# Nanobody mutations against a ricin B lectin domain-containing protein

The target was a ricin B lectin domain-containing protein from *Rhizoctonia solani*.

Target sequence: MSTPIPAGKYNIKNLASGSTLDLALANPTEGTLVQGWHANGSEGQKWILKYDTGSTNFITLQNSATMTYVSFTGVGDCVAVIGSQVSRLLQPTKIDTNTYILAAASQPNYVLDILDGKPEDGRPVLLKTGKGVTSQKWVFTSV

Starting nanobody, numbered sequentially: QVQLQESGGGLVQAGGSLRLSCAASGNPVSRLFMGWYRQAPGKEREFVAAILTNGQKFYADSVKGRFTISRDNAKNTVYLQMNSLKPEDTAVYYCASLNGGYWGQGTQVTVSS

Co-folded model of the target and the binder:
């Protein structure tokens, strides 16, 4: 039985790469890449999780530095995840303690993944077909 | 709207080289997150290489050291130079823009032993 992730502020780490969900340069510009980056404690690596009104299952992630959201211009394989003032709803699924898969709510077979599961700073986060691999698993730590 | 067209595929002997091209229209390649993916028969499509807007490049482990991604902004084209080809590299190669999930139609690469 899944326990919902509490609303709050989080550092979000990819299980495969060990890198942190990061808005590139904490830049508020539409289309700024959401990427993997080494943990550095910045506000650009902190994400505010809120539930959609009346939902227990659909969330937004808002960057603490810019107040822009995890977003994407379409839903499909290999679509880059970006920062935008137009949010997208995500559907988290608990995999383990503090560990979740994050699906695009509109098409939940597509999930957030880090390119090729590798740790290099600047690797894009993409929507990918969900396969249950470790690069599609995200560890939330309250901040 | 971005349109992508691959070219340069073909038949090549193992150990040989090919250069794939991906001509883009509708947006400059300098503003696109561009990548190459490939799909062998009966297998899932897999990542090959990517080049970001800032010029940073990423490669799959299976091709690192043999393949090079590059772009020519004047020709609005991204390239994949494939050296030391192996029969395992046989696949349809797809160019993609990661910004919006735009894909080319693919170009066949066949590496004979």
């Amino acid at each position: 039985m899944s326990t919902p992730i509490p609303a709050g502020k989080y550092n979000i780490k990819n299980l495969a790469s060990g890198s942190t969900l990061d808005l590139a340069l904490a830049n508020p510009t539409e289309g700024t890449l959401v990427q993997g980056w080494h943990a550095n404690g910045s506000e650009g690596q902190k994400w505010i999780l809120k539930y959609d009104t009346g939902s227990t299952n659909f969330i937004t992630l808002q960057n603490s530095a810019t107040m822009t959201y995890v977003s994407f211009t379409g839903v499909g394989d290999c679509v880059a995840v970006i920062g935008s003032q137009v949010s997208r709803l995500l559907q988290p699924t608990k995999i383990d303690t503090n560990t979740y898969i994050l699906a695009a709510a509109s098409q939940p077979n597509y999930v957030l993944d880090i390119l090729d599961g590798k740790p290099e700073d600047g690797r894009p986060v993409l929507l990918k077909t969900g396969k249950g691999v470790t690069s599609q698993k995200w560890v939330f730590t309250s901040v | 709207q971005v349109q992508l067209q691959e070219s340069g595929g073909g038949l090549v002997q193992a150990g040989g080289s090919l250069r794939l091209s991906c001509a883009a229209s509708g947006n400059p390649v300098s503003r696109l997150f561009m990548g190459w993916y490939r799909q062998a028969p009966g297998k899932e499509r897999e990542f090959v290489a990517a080049i970001l807007t800032n010029g940073q490049k990423f490669y799959a482990d299976s091709v690192k050291g043999r393949f090079t991604i590059s772009r020519d902004n004047a020709k609005n084209t991204v390239y994949l130079q494939m050296n030391s080809l192996k029969p395992e590299d046989t696949a349809v190669y797809y160019c993609a823009s990661l910004n919006g999930g735009y894909w080319g139609q693919g170009t066949q690469v066949t590496v004979s032993s």

All structures and binding outcomes here were predicted by computation, not measured.

## Step 1: Tyr59→His and Asn99→Met

In the starting design, the first reference, Tyr59 in CDR2 had no steady target contact, while Asn99 in CDR3 made a backbone hydrogen bond to target Thr73. Tyr59→His with Asn99→Met: essentially no predicted change in binding. His59 grazed target Arg123, and Met99 traded the hydrogen bond for packing against target Ile82, perhaps an even exchange. The reference stayed.

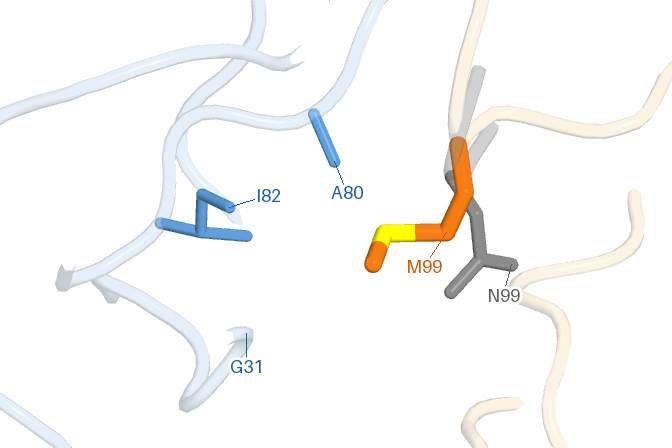
Asn99→Met near target Ala80 and Ile82, with the old side chain gray, the new one orange and target residues blue. The close-ups each come from a single predicted structure, whose polar contacts are dashed; the text follows the consensus of the predictions, so the two can differ.

## Step 2: Leu98→Val and Asn99→Val

Leu98 in CDR3 packed against target Cys78 and Leu126 and shared a backbone hydrogen bond with Ala80; Asn99 bonded to Thr73. Two valines, applied to this binder, yielded a looser predicted binder. Val98 kept the packing, but both hydrogen bonds disappeared, a plausible cause. Val99 only brushed Ala80, and binder Phe33 shifted from target Ala80 to Pro124.

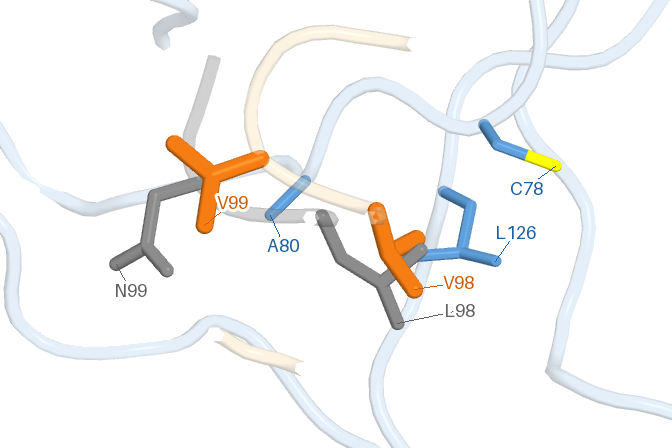
Leu98→Val and Asn99→Val with target Cys78, Ala80 and Leu126.

## Step 3: Phe33→Ile and Leu98→Ile

Phe33 in CDR1 rested on target Leu33 and Ala80, and Leu98 also met Ala80. What the two isoleucines did, basically, was reduce predicted binding sharply. The complex could not be modelled reliably. Isoleucine branches close to the backbone, which may have fitted poorly at either position.

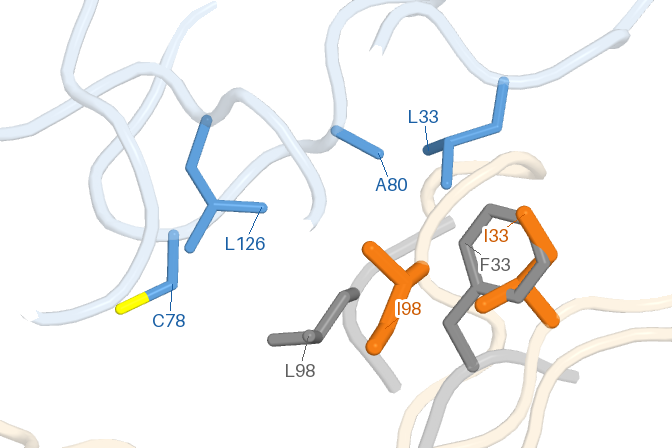
Phe33→Ile and Leu98→Ile with target Leu33, Cys78, Ala80 and Leu126.

## Step 4: Asn99→Pro

Asn99 supplied the backbone hydrogen bond to target Thr73. Asn99→Pro greatly weakened predicted binding, and no trustworthy pose emerged. Methionine had given up that bond without a net penalty, so proline's rigid ring more likely distorted CDR3 beside Leu98.

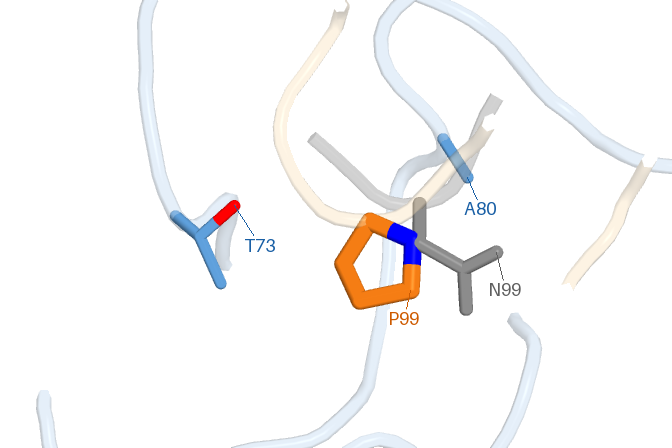
Asn99→Pro, laid onto the reference pose, near target Thr73 and Ala80.

## Step 5: Leu52→Val and Leu98→Val

Leu52 in CDR2 lay against target Pro124, and Leu98 against Cys78 and Leu126. The double-valine variant probably bound worse, according to the prediction. Val52 hardly reached Pro124, and Val98 lost Leu126 while retaining Cys78 and the Ala80 bond. Binder Phe33 gained target Pro124 and binder Phe58 gained Glu120, apparently too little to offset the shorter side chains.

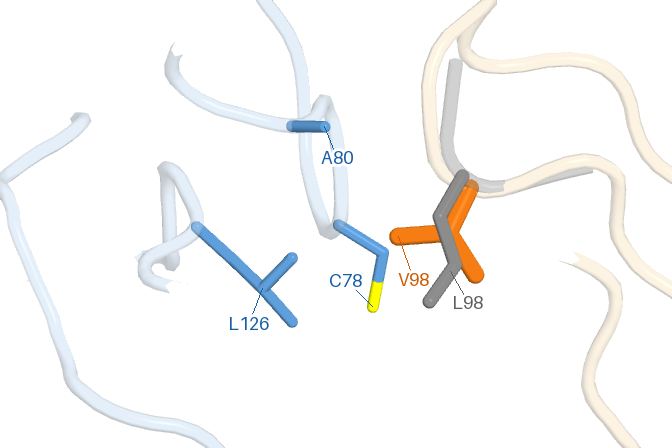
Leu98→Val with target Cys78, Ala80 and Leu126.

## Step 6: Gly101→Phe

Gly101 in CDR3 lightly touched target Val79. Relative to the reference, Gly101→Phe made the predicted interaction weaker. The variant's placement was uncertain, but the loop may have needed glycine's small size or backbone freedom.

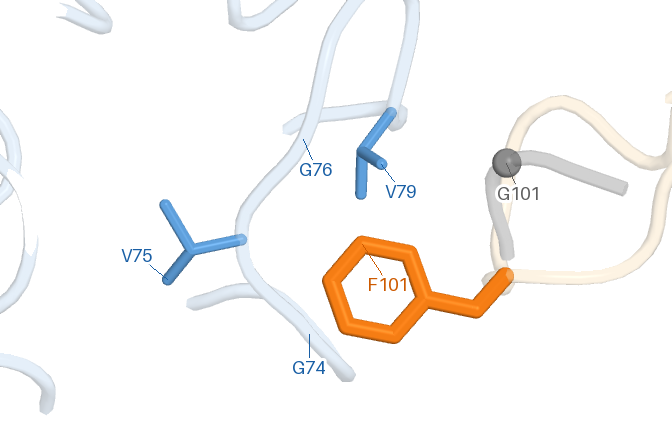
Gly101→Phe near target Gly74, Val75, Gly76 and Val79.

## Step 7: Leu52→Pro and Phe58→Pro

Leu52 contacted target Pro124, while Phe58, also in CDR2, covered Leu115, Gly122 and Arg123. Leu52→Pro with Phe58→Pro: a far worse predicted binder. No dependable pose was found. The prolines removed two large hydrophobic side chains and may also have disrupted the strands supporting CDR2.

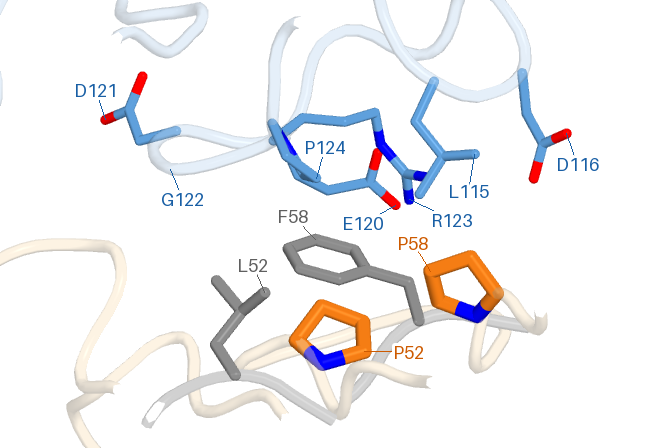
Leu52→Pro and Phe58→Pro beside target Leu115 and the Glu120–Pro124 loop.

## Step 8: Phe33→Leu and Gln56→Lys

Phe33 packed against target Leu33 and Ala80, and Gln56 in CDR2 hydrogen-bonded to the backbone of target Asp121. The pair, applied to this binder, yielded a tighter predicted binder and became the reference. Binder Leu33 settled on target Pro124, Lys56 kept the Asp121 bond, and binder Phe58 added Glu120. Leucine may have fitted better, or lysine's positive charge may have suited the acidic Glu120 and Asp121; their effects were not separated.

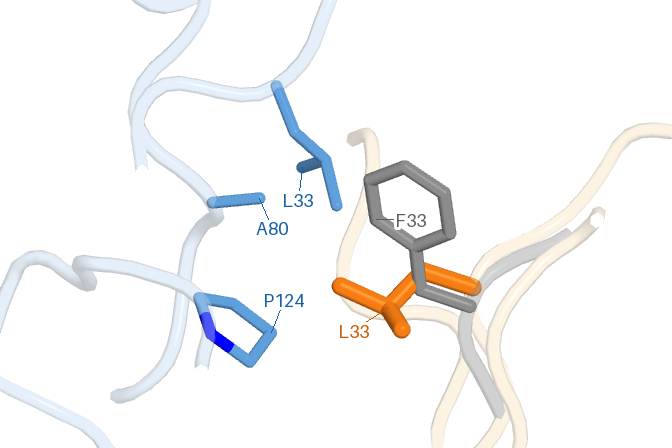
Phe33→Leu with target Leu33, Ala80 and Pro124.

## Step 9: Gly100→Asn

Gly100 in CDR3 skimmed target Thr73 and Val79. What Gly100→Asn did, basically, was boost predicted binding, and it was carried forward. Asn100 made the same faint contacts, so these did not explain the gain.

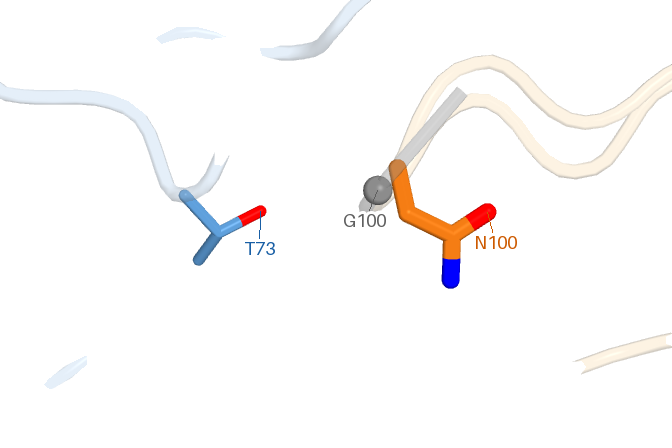
Gly100→Asn near target Thr73.

## Step 10: Asn100→Asp and Gly101→Ala

Asn100 lightly touched target Thr73 and Val79, and Gly101 brushed Val79. Together, the mutations severely weakened predicted binding. Asp100 kept the light contacts, and Ala101 packed against target Gly76. A negative charge in the neighborhood of target Asp77 could have been costly, as could losing the flexible glycine.

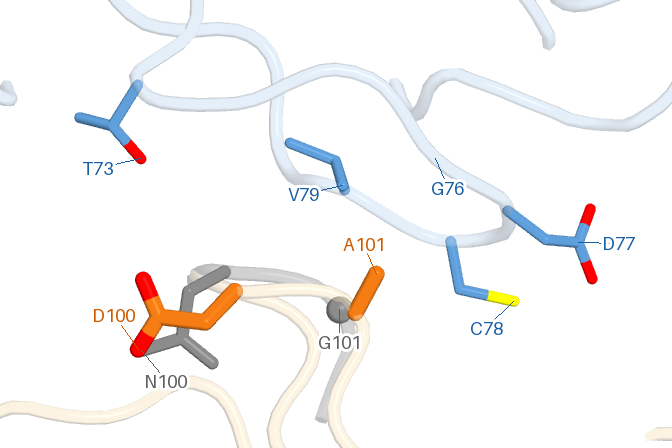
Asn100→Asp and Gly101→Ala with target Thr73 and Gly76–Val79.

## Step 11: Tyr59→His and Asn99→Thr

Tyr59 by then grazed target Asp116 and Arg123, and Asn99 still bonded to Thr73. This variant was predicted to bind better, probably, and became the reference. His59 brushed only Arg123, while Thr99 preserved the backbone bond that Met99 had lost in step 1. That comparison hinted at a benefit from threonine, but the backgrounds differed and no new contact accounted for the improvement.

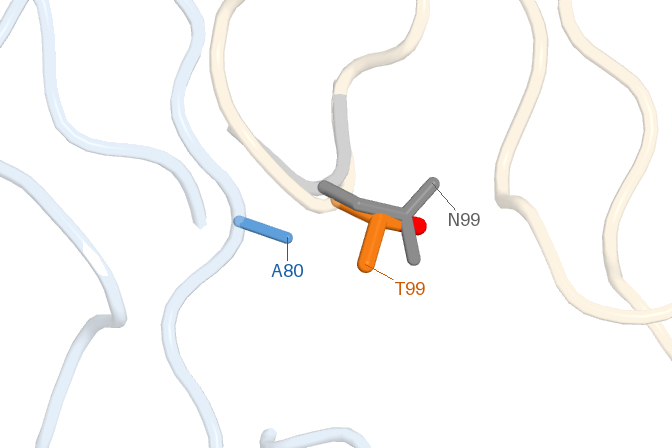
Asn99→Thr near target Ala80.

## Step 12: Leu33→His and Phe58→Tyr

Binder Leu33 sat on target Pro124, and Phe58 spread across Leu115, Glu120, Gly122, Arg123 and Pro124. Relative to the reference, the two mutations made the predicted interaction weaker. His33 moved to target Leu33. Tyr58 packed against Leu115, Glu120 and Arg123 and hydrogen-bonded to the backbone of Asp121, Gly122 and Arg123. Both positions lost Pro124, and the new bonds may not have repaid that loss or the cost of burying polar groups.

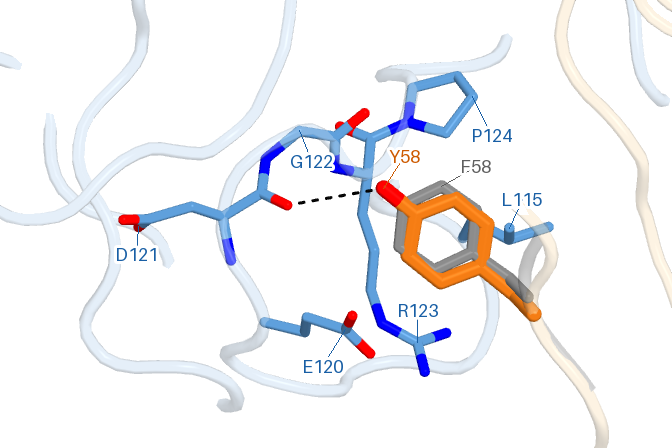
Phe58→Tyr with target Leu115 and the Glu120–Pro124 loop.

## Step 13: Gly101→Pro

Gly101 had only marginal contact with target Val79. Gly101→Pro: a much worse predicted binder. Pro101 did pack against Val79, so added contact was not enough. Together with the phenylalanine and alanine variants, this suggested that CDR3 needed a backbone shape most accessible to glycine.

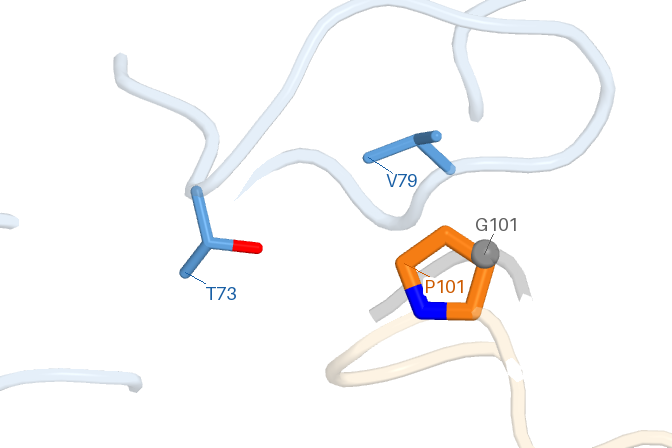
Gly101→Pro near target Thr73 and Val79.

## Step 14: His59→Pro and Leu98→Gln

His59 grazed target Arg123, while Leu98 lay against Cys78 and Leu126. These mutations, applied to this binder, yielded a looser predicted binder. Pro59 still brushed Arg123, but neighboring Phe58 lost target Glu120. Gln98 retained Cys78 and the Ala80 bond but lost Leu126. A polar amide may have suited that hydrophobic patch poorly, or proline may have disturbed CDR2.

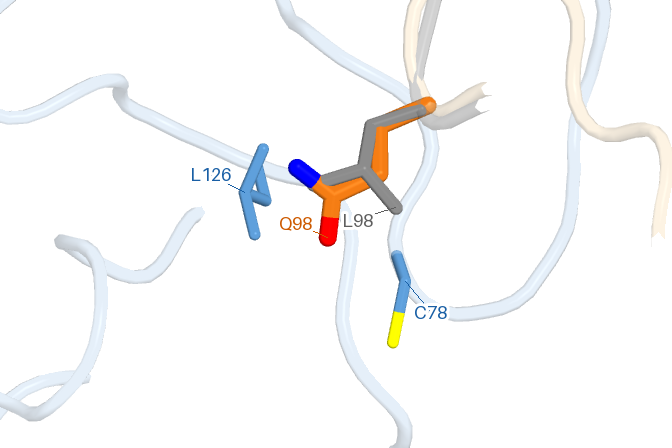
Leu98→Gln with target Cys78 and Leu126.

## Step 15: Leu98→Val

Leu98 bridged target Cys78 and Leu126 while bonding to the Ala80 backbone. What Leu98→Val did on its own, basically, was reduce predicted binding. Val98 kept the bond and packed against Ala80, but left both Cys78 and Leu126. Valine's contacts varied between steps, yet it seemed consistently to fill this patch less well than the longer leucine.

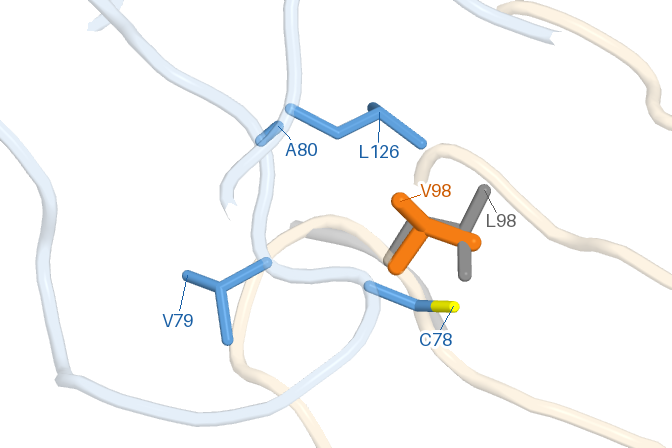
Leu98→Val with target Cys78, Val79, Ala80 and Leu126.

## Step 16: Leu52→Gly and Leu98→Val

Leu52 rested on target Pro124, and Leu98 on Cys78 and Leu126. The combination drastically weakened predicted binding. Gly52 had no steady contact. Val98 kept the Ala80 bond and packed against Ala80 and Leu126, while binder Lys56 gained target Glu120. The drop exceeded that for Leu98→Val alone, pointing to a further cost of removing the Leu52 side chain.

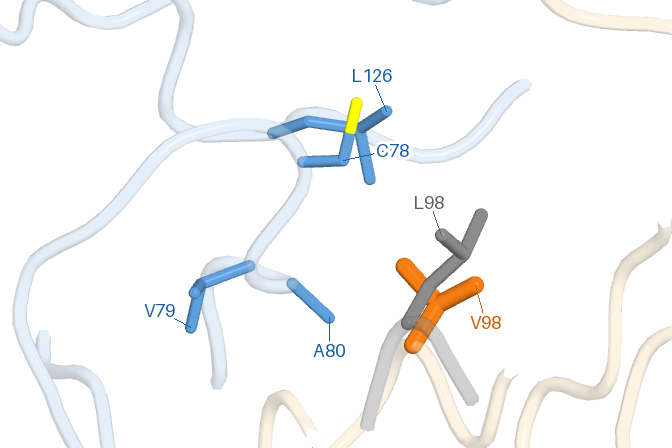
Leu98→Val, from the double mutant, with target Cys78, Val79, Ala80 and Leu126.

## Step 17: Phe58→Ile

Phe58 contacted target Leu115 and much of the Glu120–Pro124 loop. The Phe58→Ile variant probably bound far worse, as modelled. Ile58 held on to Leu115 alone. Hydrophobicity was apparently insufficient without a broad, flat ring to cover the loop.

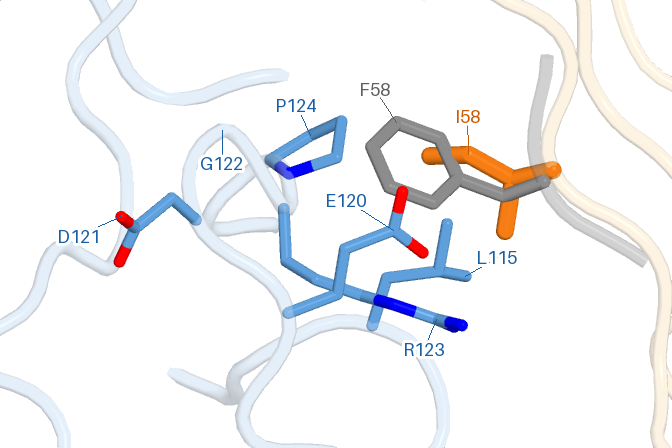
Phe58→Ile with target Leu115 and the Glu120–Pro124 loop.

## Step 18: Lys56→Gln and Asn100→Gly

Lys56 bonded to the backbone of target Asp121, and Asn100 lightly touched Thr73. Relative to the reference, restoring both starting residues made the predicted interaction weaker. Gln56 kept the bond, and Gly100 skimmed Thr73 and Val79, so contacts explained little. The result agreed with step 9 but did not establish a separate benefit for lysine.

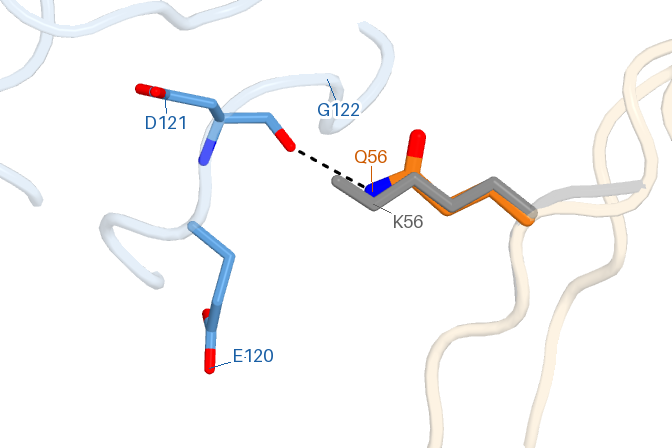
Lys56→Gln with target Glu120, Asp121 and Gly122.

## The final design

The best design came from step 11 and carried Phe33→Leu, Gln56→Lys, Tyr59→His, Asn99→Thr and Gly100→Asn. It was predicted to bind far better than the start, with a confidently modelled interface.

Final sequence: QVQLQESGGGLVQAGGSLRLSCAASGNPVSRLLMGWYRQAPGKEREFVAAILTNGKKFHADSVKGRFTISRDNAKNTVYLQMNSLKPEDTAVYYCASLTNGYWGQGTQVTVSS

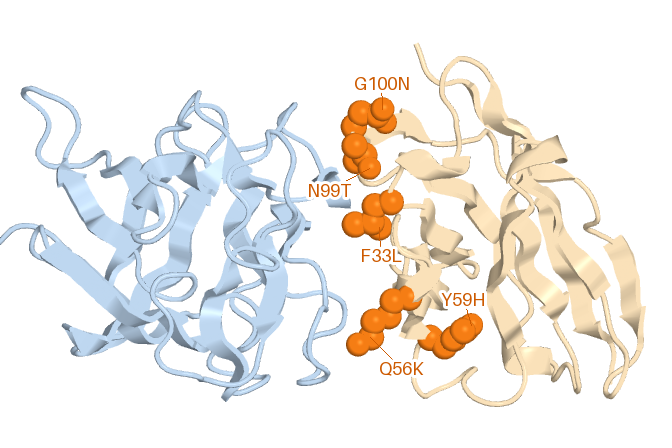
The final complex, with the target pale blue, the binder pale orange and the mutated side chains as orange spheres.

## What this target wants from a binder

The predictions favored hydrophobic coverage of two patches. At target Leu115 and the Glu120–Pro124 loop, they favored phenylalanine at binder position 58, with Leu52 and Leu33 against Pro124. At target Cys78 and Leu126, they favored leucine at binder position 98, its backbone bonded to Ala80.

Around these, the preferred combination had binder Lys56 bonding to target Asp121, Thr99 bonding to Thr73, His59, Asn100 and flexible Gly101. Of the retained mutations, only Gly100→Asn was shown to help alone.

The framework contributed too, although these positions were never varied. Binder Tyr37 and Trp103 packed against target Cys78, and Phe47 against Leu115 and Asp116. Binder Glu44 and Asp61 formed salt bridges with target Lys131 and Lys118, respectively, while binder Lys64 sat near the like-charged target Arg123.

The predictions argued against shortening Leu52 or Leu98, removing the ring at 58, replacing Gly101, or putting proline into CDR2 or CDR3. Variants with a polar residue at 33 or 98, tyrosine at 58 or aspartate at 100 also fared worse, though each carried a second mutation.